# Mutating a minibinder against acyl-CoA thioester hydrolase

The target is acyl-CoA thioester hydrolase.

Target sequence: MKNIDSSFRVRYAETDQMGVVHHANYPVYLESARITWLDNLGISYKKLEQDGVMLPVYDLQLTYVKPAFFDDIITVKVSLREAPGVKIIFDYKLYNQHDELLTKAATTLIFVDAKTRKPIRCPKPIFDIIMG

Starting binder sequence: DPIAEAARDALAFIRARAGDDFELEPRDEPGGRVIVVTFHRPSPSEFVFAGARRLVVRVRRARDDDGRPAIKISIDVESDELPFPRGLTFYNN

Here is the predicted structure of the unmutated complex.
């Protein structure tokens, strides 16, 4: 199973007056980690677009366990839940620099034909890369 | 009030990701709160709100994935741009 981590430092602009990360930033963290996961495999959103494939988010679930603060170093651990079909499902766990679990999340994305706007199965070349 | 606070957080999240060009319609519901968000124009967001005309925000007490008491925030996305519904769920302790 492919496990590709991303790490970053929390910026001041991402926090409230108490230094706590606004919940609205977590989906951005997930998106960045997902893009990194795919890029590490040689799959870019730009290439998908060139091939006429969209990959919109169908569902997002977040469970907040513990807050993150300004200047924390967040590690996002990304894993693939199952072999992709029409949907591709990522699981995420976010930890701080003290190895404390902050957030659990899942995103479900759907492969969509850009012209017809209809769901399609994960294209074979992409499926082979992800599963290879 | 945890329900009211979670509702404000959900609206702040929506503003951050979809802008504020919408109207709100709160509705009474036993055991929780529902807020209907109606965009004046289809949301230009590239996130899960892309093309949304209407969001239904539901806030209630629940249990999270580990069985612990939490506030559940559900946002159902209504859009004509894709042939399937979309949603977000947050569990806040």
């Amino acid at each position: 199973m492919k496990n590709i981590d991303s790490s970053f430092r929390v910026r001041y602009a991402e926090t409230d007056q108490m230094g706590v990360v606004h919940h609205a930033n977590y989906p951005v963290y997930l998106e960045s980690a997902r893009i990194t996961w795919l890029d590490n495999l040689g799959i870019s959103y730009k290439k998908l677009e060139q091939d006429g494939v969209m990959l919109p988010v169908y569902d997002l679930q977040l469970t907040y366990v513990k807050p993150a603060f300004f200047d924390d170093i967040i590690t996002v651990k990304v894993s693939l839940r199952e072999a992709p079909g029409v949907k591709i499902i990522f699981d995420y766990k976010l930890y701080n620099q003290h190895d404390e679990l902050l957030t659990k999340a899942a995103t479900t994305l759907i492969f969509v034909d850009a012209k017809t706007r209809k769901p399609i199965r994960c294209p074979k070349p992409i499926f082979d890369i992800i599963m290879g | 009030d945890p329900i009211a606070e979670a509702a404000r957080d959900a609206l702040a999240f929506i503003r951050a990701r979809a802008g504020d060009d919408f109207e709100l319609e709160p509705r009474d519901e036993p055991g929780g709160r529902v807020i209907v968000v109606t965009f004046h124009r289809p949301s230009p967001s590239e996130f899960v709100f892309a093309g949304a005309r209407r969001l239904v925000v539901r806030v209630r007490r629940a249990r999270d994935d580990d069985g612990r008491p939490a506030i559940k925030i559900s946002i159902d996305v209504e859009s004509d741009e894709l042939p399937f519904p979309r949603g977000l769920t947050f569990y806040n302790n």

All structures and binding effects here are computed predictions, not experimental measurements.

## Asp82, Lys83, Asp84 and Val88

The first template is the starting binder. This mutant has aspartate in place of Leu82, lysine in place of Pro83, aspartate in place of Phe84 and valine in place of Leu88. Predicted binding moves sharply downward.

In the template, loop residues 82 and 83 rest on the target's Pro56 and Arg117, while Phe84 lies against target Tyr58, Ile110, Val112 and Pro119. Leu88, on the binder's fifth strand, meets target Leu60. The mutant cannot be placed reliably. Putting several charges against a largely nonpolar patch is a plausible cause, though no single mutation is isolated.

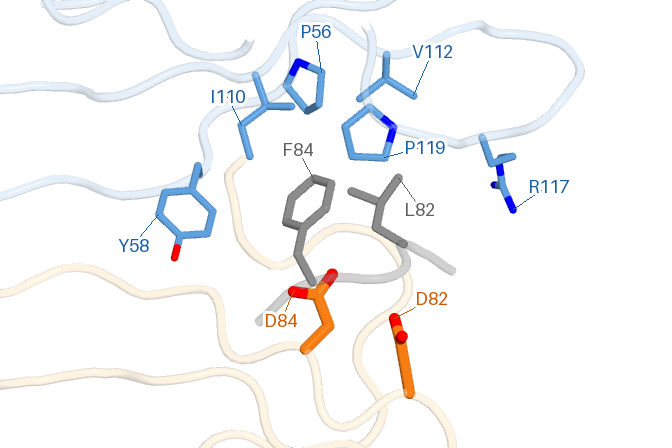
Aspartates in place of Leu82 and Phe84, overlaid on the template's pose near target Pro56, Tyr58 and Ile110, with old side chains gray, new ones orange and target residues blue. Throughout, dashed lines are the polar contacts of just the one model drawn; the text follows the consensus of the predictions, so the two can differ.

## Lys90

With lysine in place of Phe90, binding is predicted to be reduced.

The phenylalanine projects from the fifth strand onto the target's Leu62 and Tyr64. Lysine finds no lasting partner, and the binder docks differently. A flexible, charged side chain is probably a poor substitute for a ring covering these hydrophobic groups.

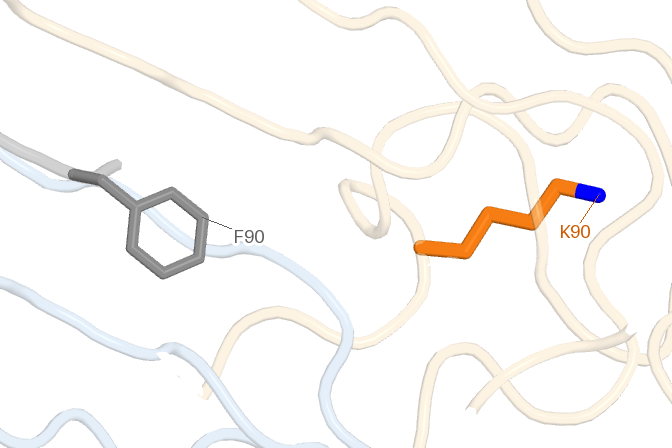
Lysine in place of Phe90, with the old binder overlaid on the new pose and no target residue near enough to draw.

## Arg50

Arginine in place of Ala50, compared with the template, gives roughly equivalent predicted binding.

The alanine sits in a loop and makes no regular contact with the target. Arginine brings its positive charge near target Arg117, an unfavorable pairing in principle, but with no evident net cost. The template keeps alanine.

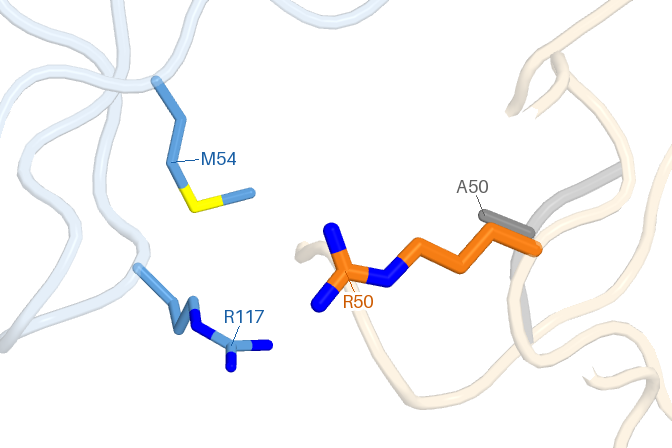
Arginine in place of Ala50, with target Met54 and Arg117.

## Met13, Val16, Lys84 and Gln92

This mutant has methionine in place of Phe13, valine in place of Ala16, lysine in place of Phe84 and glutamine in place of Asn92. In a word, the prediction is neutral.

On the binder's first helix, Met13 keeps the contacts with target Ala24 and Pro27 and adds His23, while Val16 and Arg17 settle against Ala24. Gln92 also reaches target His23. Lys84 gives up the ring's broad contact and only grazes target Tyr58. Nearby, binder Glu81 loses its backbone hydrogen bond to target Arg117 and Leu82 leaves Pro56, but binder Pro83 gains target Val112 and Arg86 gains a backbone bond to Tyr58. Gains and losses may cancel, so this does not show that lysine alone is harmless.

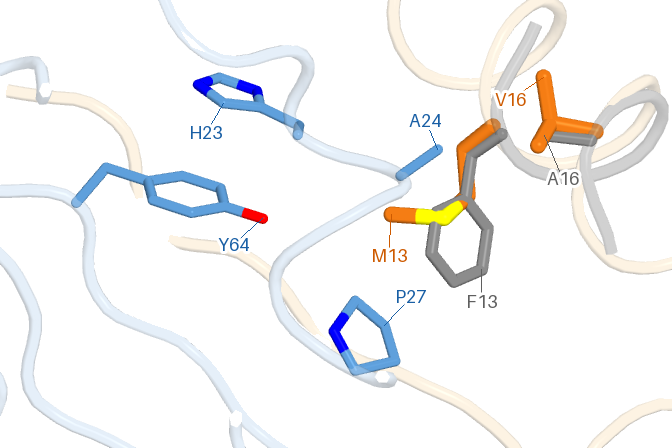
Methionine in place of Phe13 and valine in place of Ala16, with target His23, Ala24 and Pro27.

## Ile17 and Phe48

Here we have isoleucine in place of Arg17 and phenylalanine in place of Val48. The direction of predicted binding is downward.

From the first helix, Arg17 hydrogen-bonds to the backbone of target Ala24. Isoleucine leans on that residue but has no side-chain donor. Loop position 48 touches target Val57 both before and after. The lost hydrogen bond may be responsible, although the larger ring could also contribute.

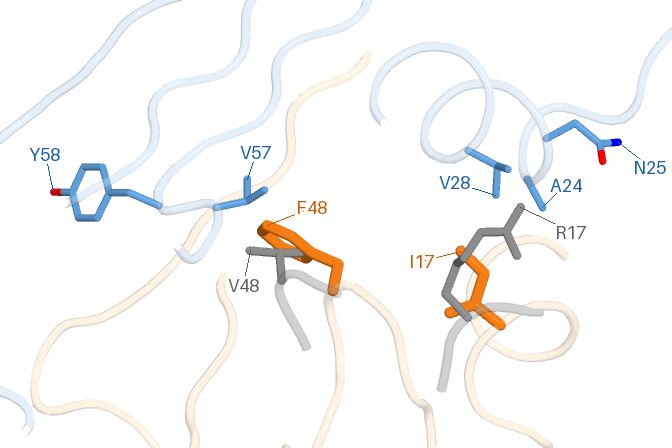
Isoleucine in place of Arg17 and phenylalanine in place of Val48, with target Ala24 and Val57.

## Trp84, Tyr85, Trp89 and Val93

With tryptophan in place of Phe84, tyrosine in place of Pro85, tryptophan in place of Thr89 and valine in place of Asn93, modelled binding is greatly reduced.

The binder adopts another pose. Trp84 retains target Tyr58, Ile110 and Pro119, and Tyr85 also meets Pro119. However, the backbone of binder Thr89 pairs with target Leu60 and Leu62, whereas Trp89 ends up against Thr116 and Arg117. Val93 likewise drifts from target Tyr64 and Val65 toward Arg117. The new contacts apparently cannot make up for the lost strand pairing.

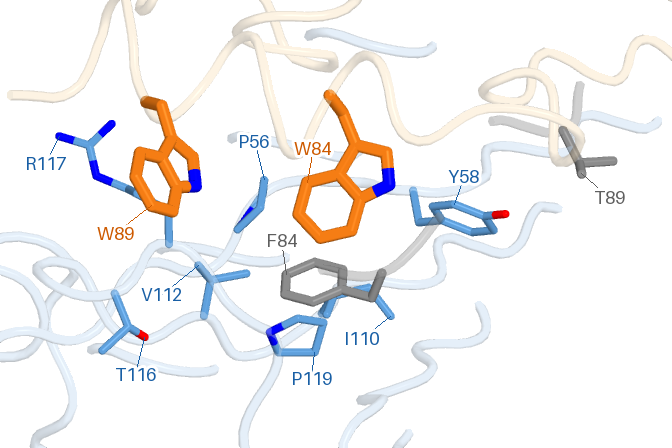
Tryptophans in place of Phe84 and Thr89, with the old binder overlaid on the new pose near target Tyr58, Ile110, Thr116 and Arg117.

## Leu16

Set against the template, leucine in place of Ala16 is computed to bind about equally well.

Both side chains merely brush target Ala24 from the first helix, so the extra carbons add no appreciable contact.

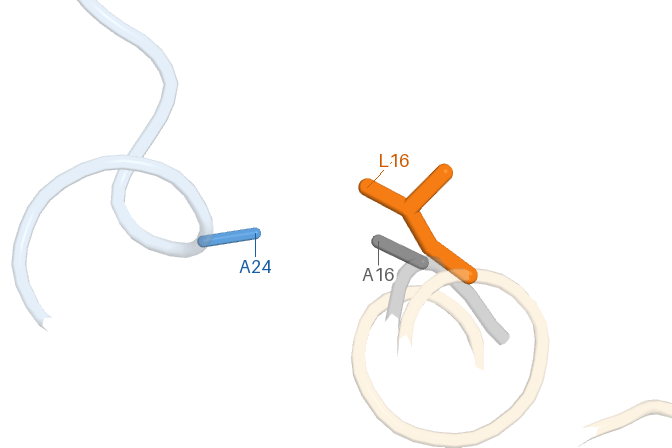
Leucine in place of Ala16, with target Ala24.

## Val16

For valine in place of Ala16, now on its own, the one-word prediction is neutral.

Valine sits more snugly than alanine against target Ala24, and binder Arg17 gains contact there too. A small added contact need not improve a design, and the template stays as it is.

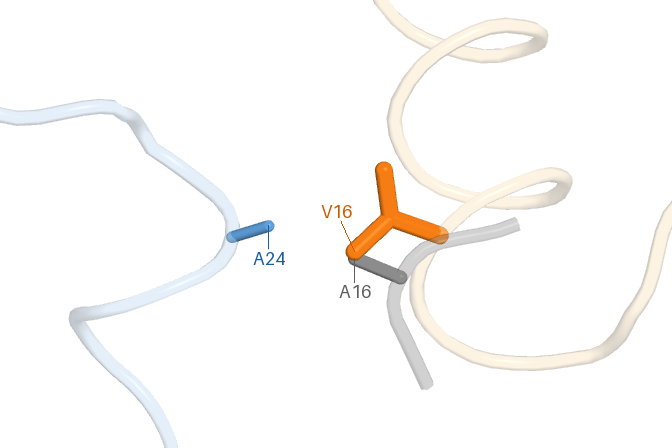
Valine in place of Ala16, with target Ala24.

## Phe66

Phenylalanine in place of Asp66 moves predicted binding in no clear direction.

This loop aspartate forms a salt bridge with target Lys104. The ring instead lies against target Thr63, Val65 and Lys104, and binder Asp65 gains a hydrogen bond to Thr63. The new interactions seem to repay the lost charge pair.

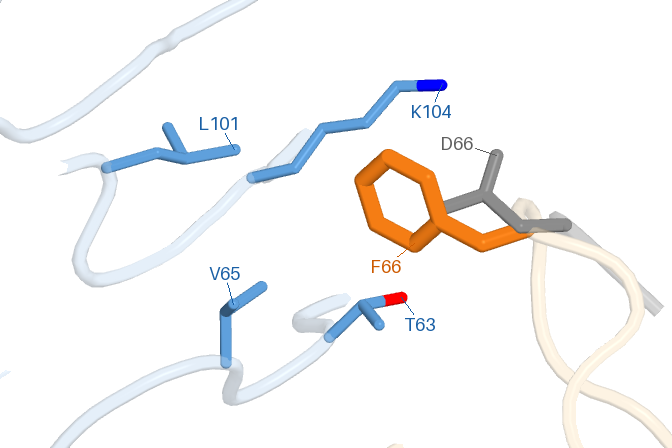
Phenylalanine in place of Asp66, with target Thr63, Val65 and Lys104.

## Leu84 and Asp93

With leucine in place of Phe84 and aspartate in place of Asn93, binding is expected to be much reduced.

Leucine keeps target Tyr58 but loses Ile110, Val112 and Pro119. The pose shifts, and binder Gly87 loses its backbone bond to Tyr58. At the binder's C-terminus, Asp93 gains a backbone bond to target Tyr64. Hydrophobicity alone may be insufficient at position 84, though the two mutations are not separated.

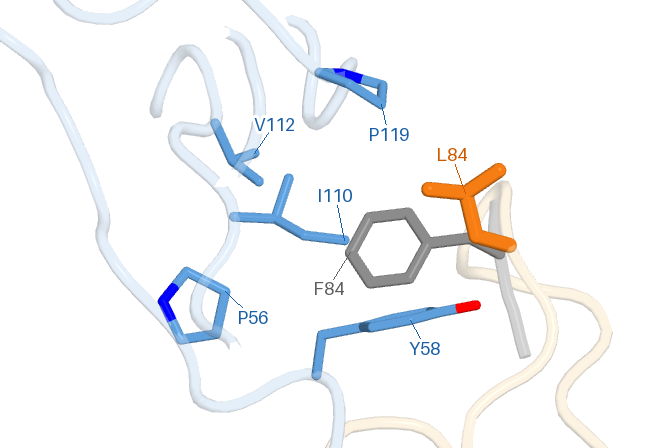
Leucine in place of Phe84, with target Tyr58, Ile110, Val112 and Pro119.

## Glu93

Glutamate in place of Asn93 is roughly equivalent to the template in predicted binding.

Where asparagine only skims the target, glutamate rests on target Thr63 and makes a backbone bond with Tyr64. An acid is thus tolerated here, which points toward Leu84 as the likelier problem in the previous mutant.

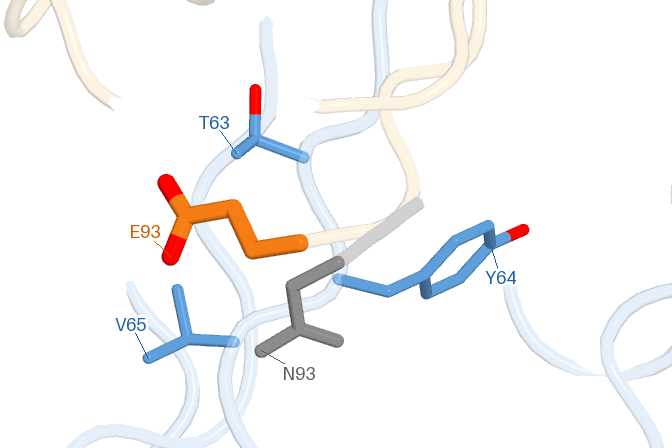
Glutamate in place of Asn93, with target Thr63, Tyr64 and Val65.

## Gln84 and Ile86

Take glutamine in place of Phe84 together with isoleucine in place of Arg86. In brief, the prediction is far worse.

Both original side chains lie against target Tyr58, with Arg86 reaching it from the fifth strand. No dependable pose emerges for the mutant. Disturbing both partners of that tyrosine may explain the drop, but there are no new contacts to check.

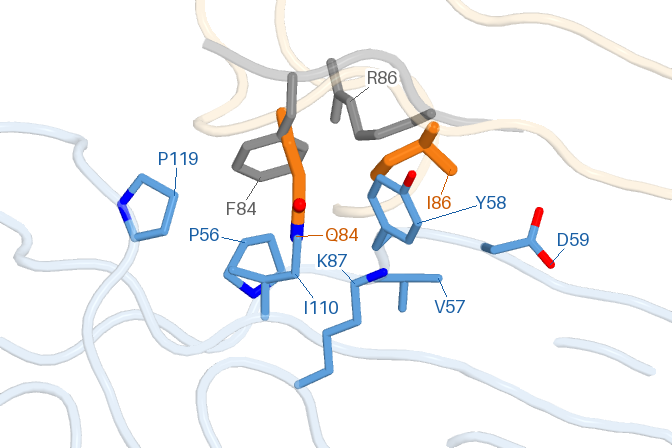
Glutamine in place of Phe84 and isoleucine in place of Arg86, overlaid on the template's pose near target Val57, Tyr58 and Ile110.

## Asn17 and Val86

This mutant has asparagine in place of Arg17 and valine in place of Arg86. Computed binding moves downward.

The shorter asparagine loses the hydrogen bond to target Ala24, and Val86 trades target Tyr58 for Val57. Binder Phe84 moves from target Val112 and Pro119 toward Pro56, while binder Phe47 gains target Glu31. Both mutants lacking Arg17 fare worse, suggesting that its reach and hydrogen bonding matter, although each carries a second mutation.

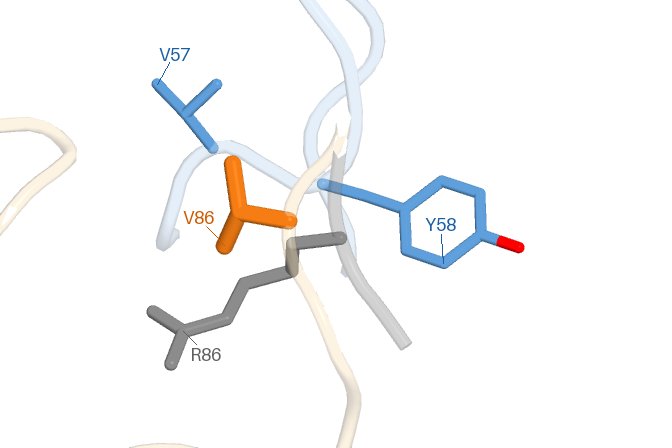
Valine in place of Arg86, with target Val57 and Tyr58.

## Glu9, Glu65, Glu72 and Thr86

With glutamate in place of each of Asp9, Asp65 and Lys72, and threonine in place of Arg86, binding is predicted to be enhanced. This mutant becomes the template.

Glutamate is one methylene longer than aspartate. On the first helix, Glu9 now hydrogen-bonds to target His23. In its loop, Glu65 keeps the bond to target Gln61 and adds a salt bridge with Lys104. Position 72, on the fourth strand, stays out of contact. Thr86 touches target Val57 and Tyr58 and hydrogen-bonds to the Val57 backbone, which valine's side chain cannot do.

Binder Phe47 and Phe84 rearrange as in the previous mutant, and Leu88 loses target Leu60. The new polar contacts plausibly account for the gain, but none can be credited alone.

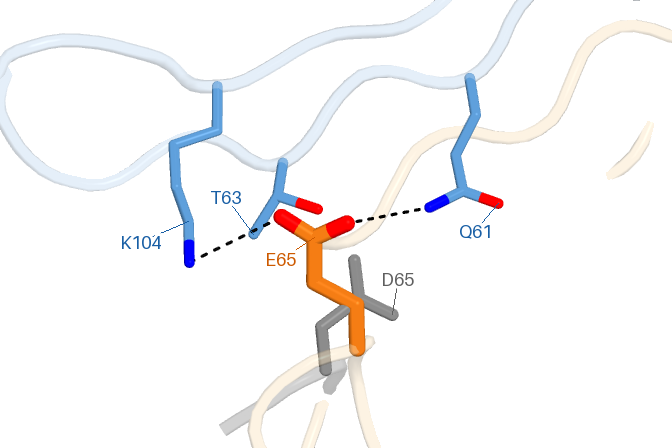
Glutamate in place of Asp65, with target Gln61, Thr63 and Lys104.

## Tyr84

Relative to the new template, tyrosine in place of Phe84 gives far weaker predicted binding.

Phenylalanine lies against target Pro56, Tyr58 and Ile110. With tyrosine, the binder docks differently, and the ring touches and hydrogen-bonds to target Arg11. This mutation stands alone and adds only a hydroxyl, so the original site seems to accommodate that group poorly.

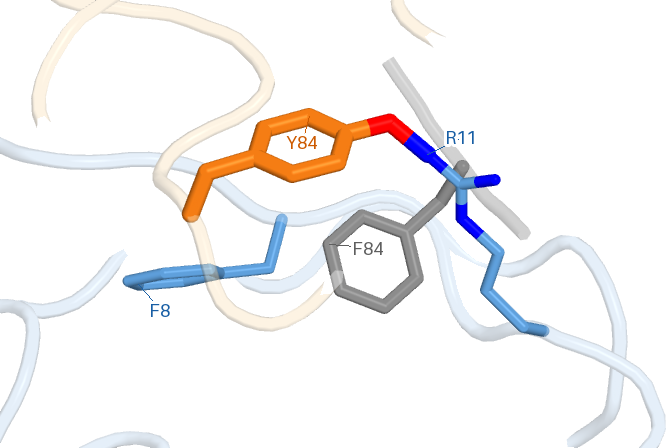
Tyrosine in place of Phe84, with the old binder overlaid on the new pose near target Phe8 and Arg11.

## Arg50 with Glu9, Glu65, Glu72 and Thr86

Arginine in place of Ala50 is now tried on the updated template. In a word, the prediction is better, and the mutation is carried forward.

The arginine just brushes target Met54, and its earlier approach to target Arg117 is absent. Binder Arg17 gains a hydrogen bond to target Asn25, and Leu88 regains target Leu60. The benefit may therefore be indirect. A mutation that is neutral in one background can help in another.

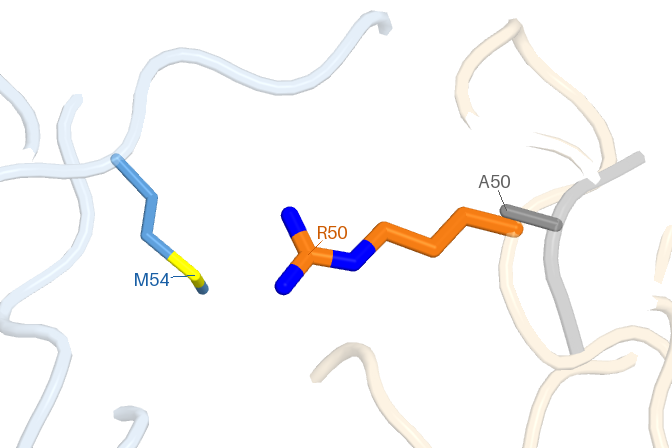
Arginine in place of Ala50, with target Met54.

## Lys46 and Arg87

Next come lysine in place of Glu46 and arginine in place of Gly87. Predicted binding moves upward, and both enter the template.

Loop position 46 has no sustained target contact either way. Position 87 keeps its backbone bonds to target Tyr58 and Leu60. The contacts do not explain the gain, although arginine generally suits a β-strand better than glycine does.

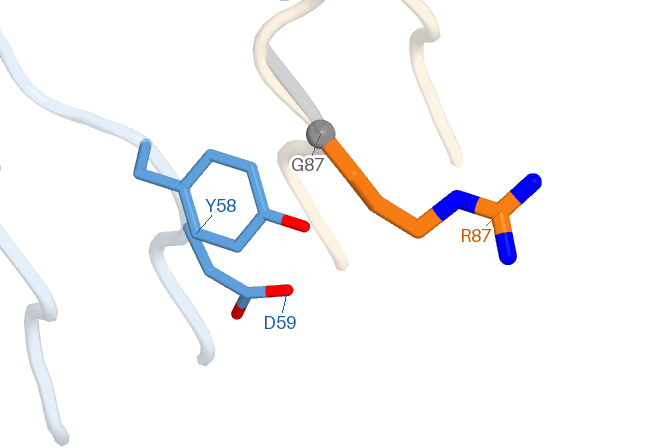
Arginine in place of Gly87, with target Tyr58 and Asp59.

## His47, Ala73, Gln84 and Val86

With histidine in place of Phe47, alanine in place of Ile73, glutamine in place of Phe84 and valine in place of Thr86, binding is expected to be severely reduced.

In the template, Phe47 covers target Pro27, Val28 and Glu31, Phe84 covers Pro56, Tyr58, Ile110 and Val112, and Thr86 bonds to the Val57 backbone. Ile73, on the fourth strand, has no regular target partner. The mutant has no trustworthy pose, perhaps because both phenylalanines and the hydroxyl go at once.

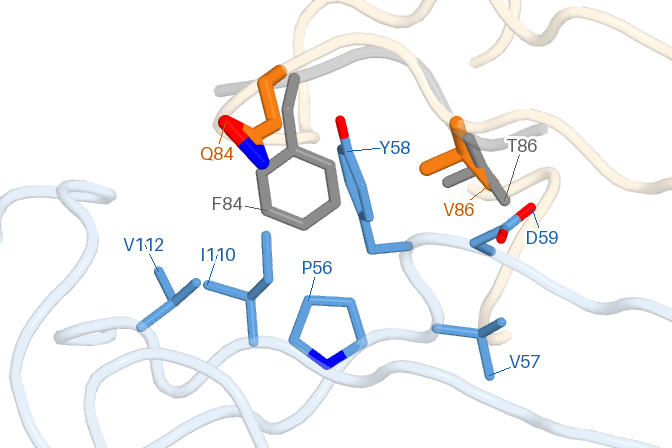
Glutamine in place of Phe84 and valine in place of Thr86, with target Pro56, Val57, Tyr58 and Ile110.

## Trp83 and Ser88

Tryptophan in place of Pro83 with serine in place of Leu88 is predicted to bind far more weakly than the template.

Proline nestles against target Val112, Arg117 and Pro119. Tryptophan instead lies along Arg117 and Lys118, with a backbone bond to Arg117, while serine loses target Leu60. The pose shifts: binder Glu9 and Ile71 gain bonds to the backbone of target His23 and Tyr64, but binder Arg17, Asp64 and Glu65 lose their links to target Asn25, Thr63 and Gln61. Either mutation could start this rearrangement.

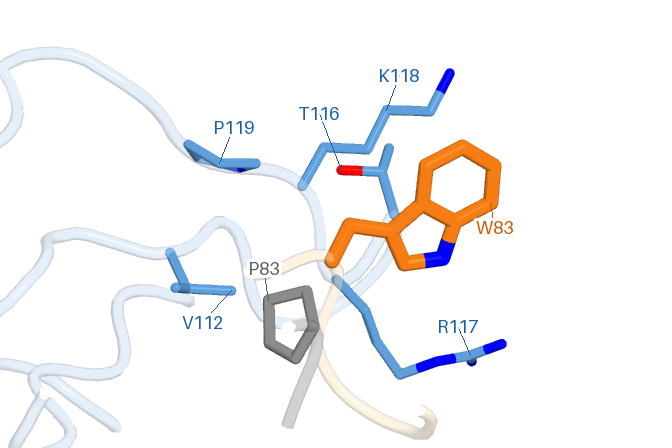
Tryptophan in place of Pro83, with target Val112, Arg117, Lys118 and Pro119.

## What the target wants from a binder

The best design carries Glu9, Lys46, Arg50, Glu65, Glu72, Thr86 and Arg87. Its interface is modelled with confidence, and it is predicted to bind far better than the starting binder.

Final binder sequence: DPIAEAAREALAFIRARAGDDFELEPRDEPGGRVIVVTFHRPSPSKFVFRGARRLVVRVRRARDEDGRPAIEISIDVESDELPFPTRLTFYNN

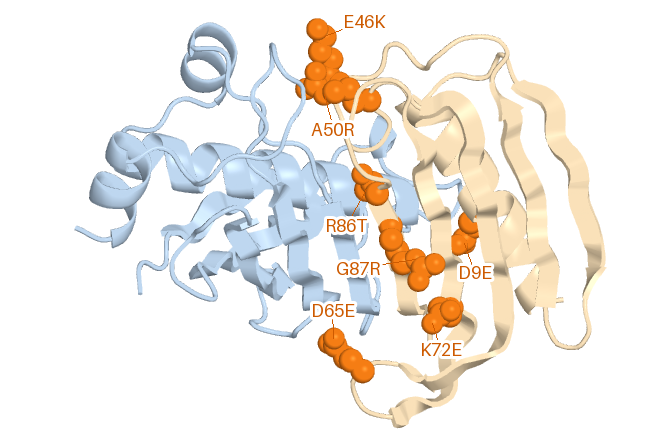
The final complex, with the target pale blue, the binder pale orange and side chains that differ from the start as orange spheres.

The predictions favor a binder strand whose backbone at positions 87, 89 and 91 pairs with the target from Tyr58 to Tyr64. Hydrophobic side chains flank this pairing: binder Leu88 on target Leu60, Phe90 on Pro27, Leu60, Leu62 and Tyr64, and Pro83 and Phe84 on the patch around Ile110 and Val112. Phenylalanine is the preferred residue at 84, since every mutant replacing it fares far worse except the lysine mutant with its possibly compensating changes. Binder Phe13 and Phe47 cover the target helix around Pro27.

Around this core, the favored designs have polar groups that reach their partners: binder Glu9 to target His23, Arg17 to Asn25, Glu65 to Gln61 and Lys104, and Thr86 to the Val57 backbone. Arg50 helps in this background, and Lys46 and Arg87 help as a pair. Positions 16, 66 and 93 tolerate some change without benefit.

The predictions argue against lysine at 90, tyrosine at 84, and combinations that remove Arg17, shrink Leu88 or crowd the loop and pairing strand with large rings.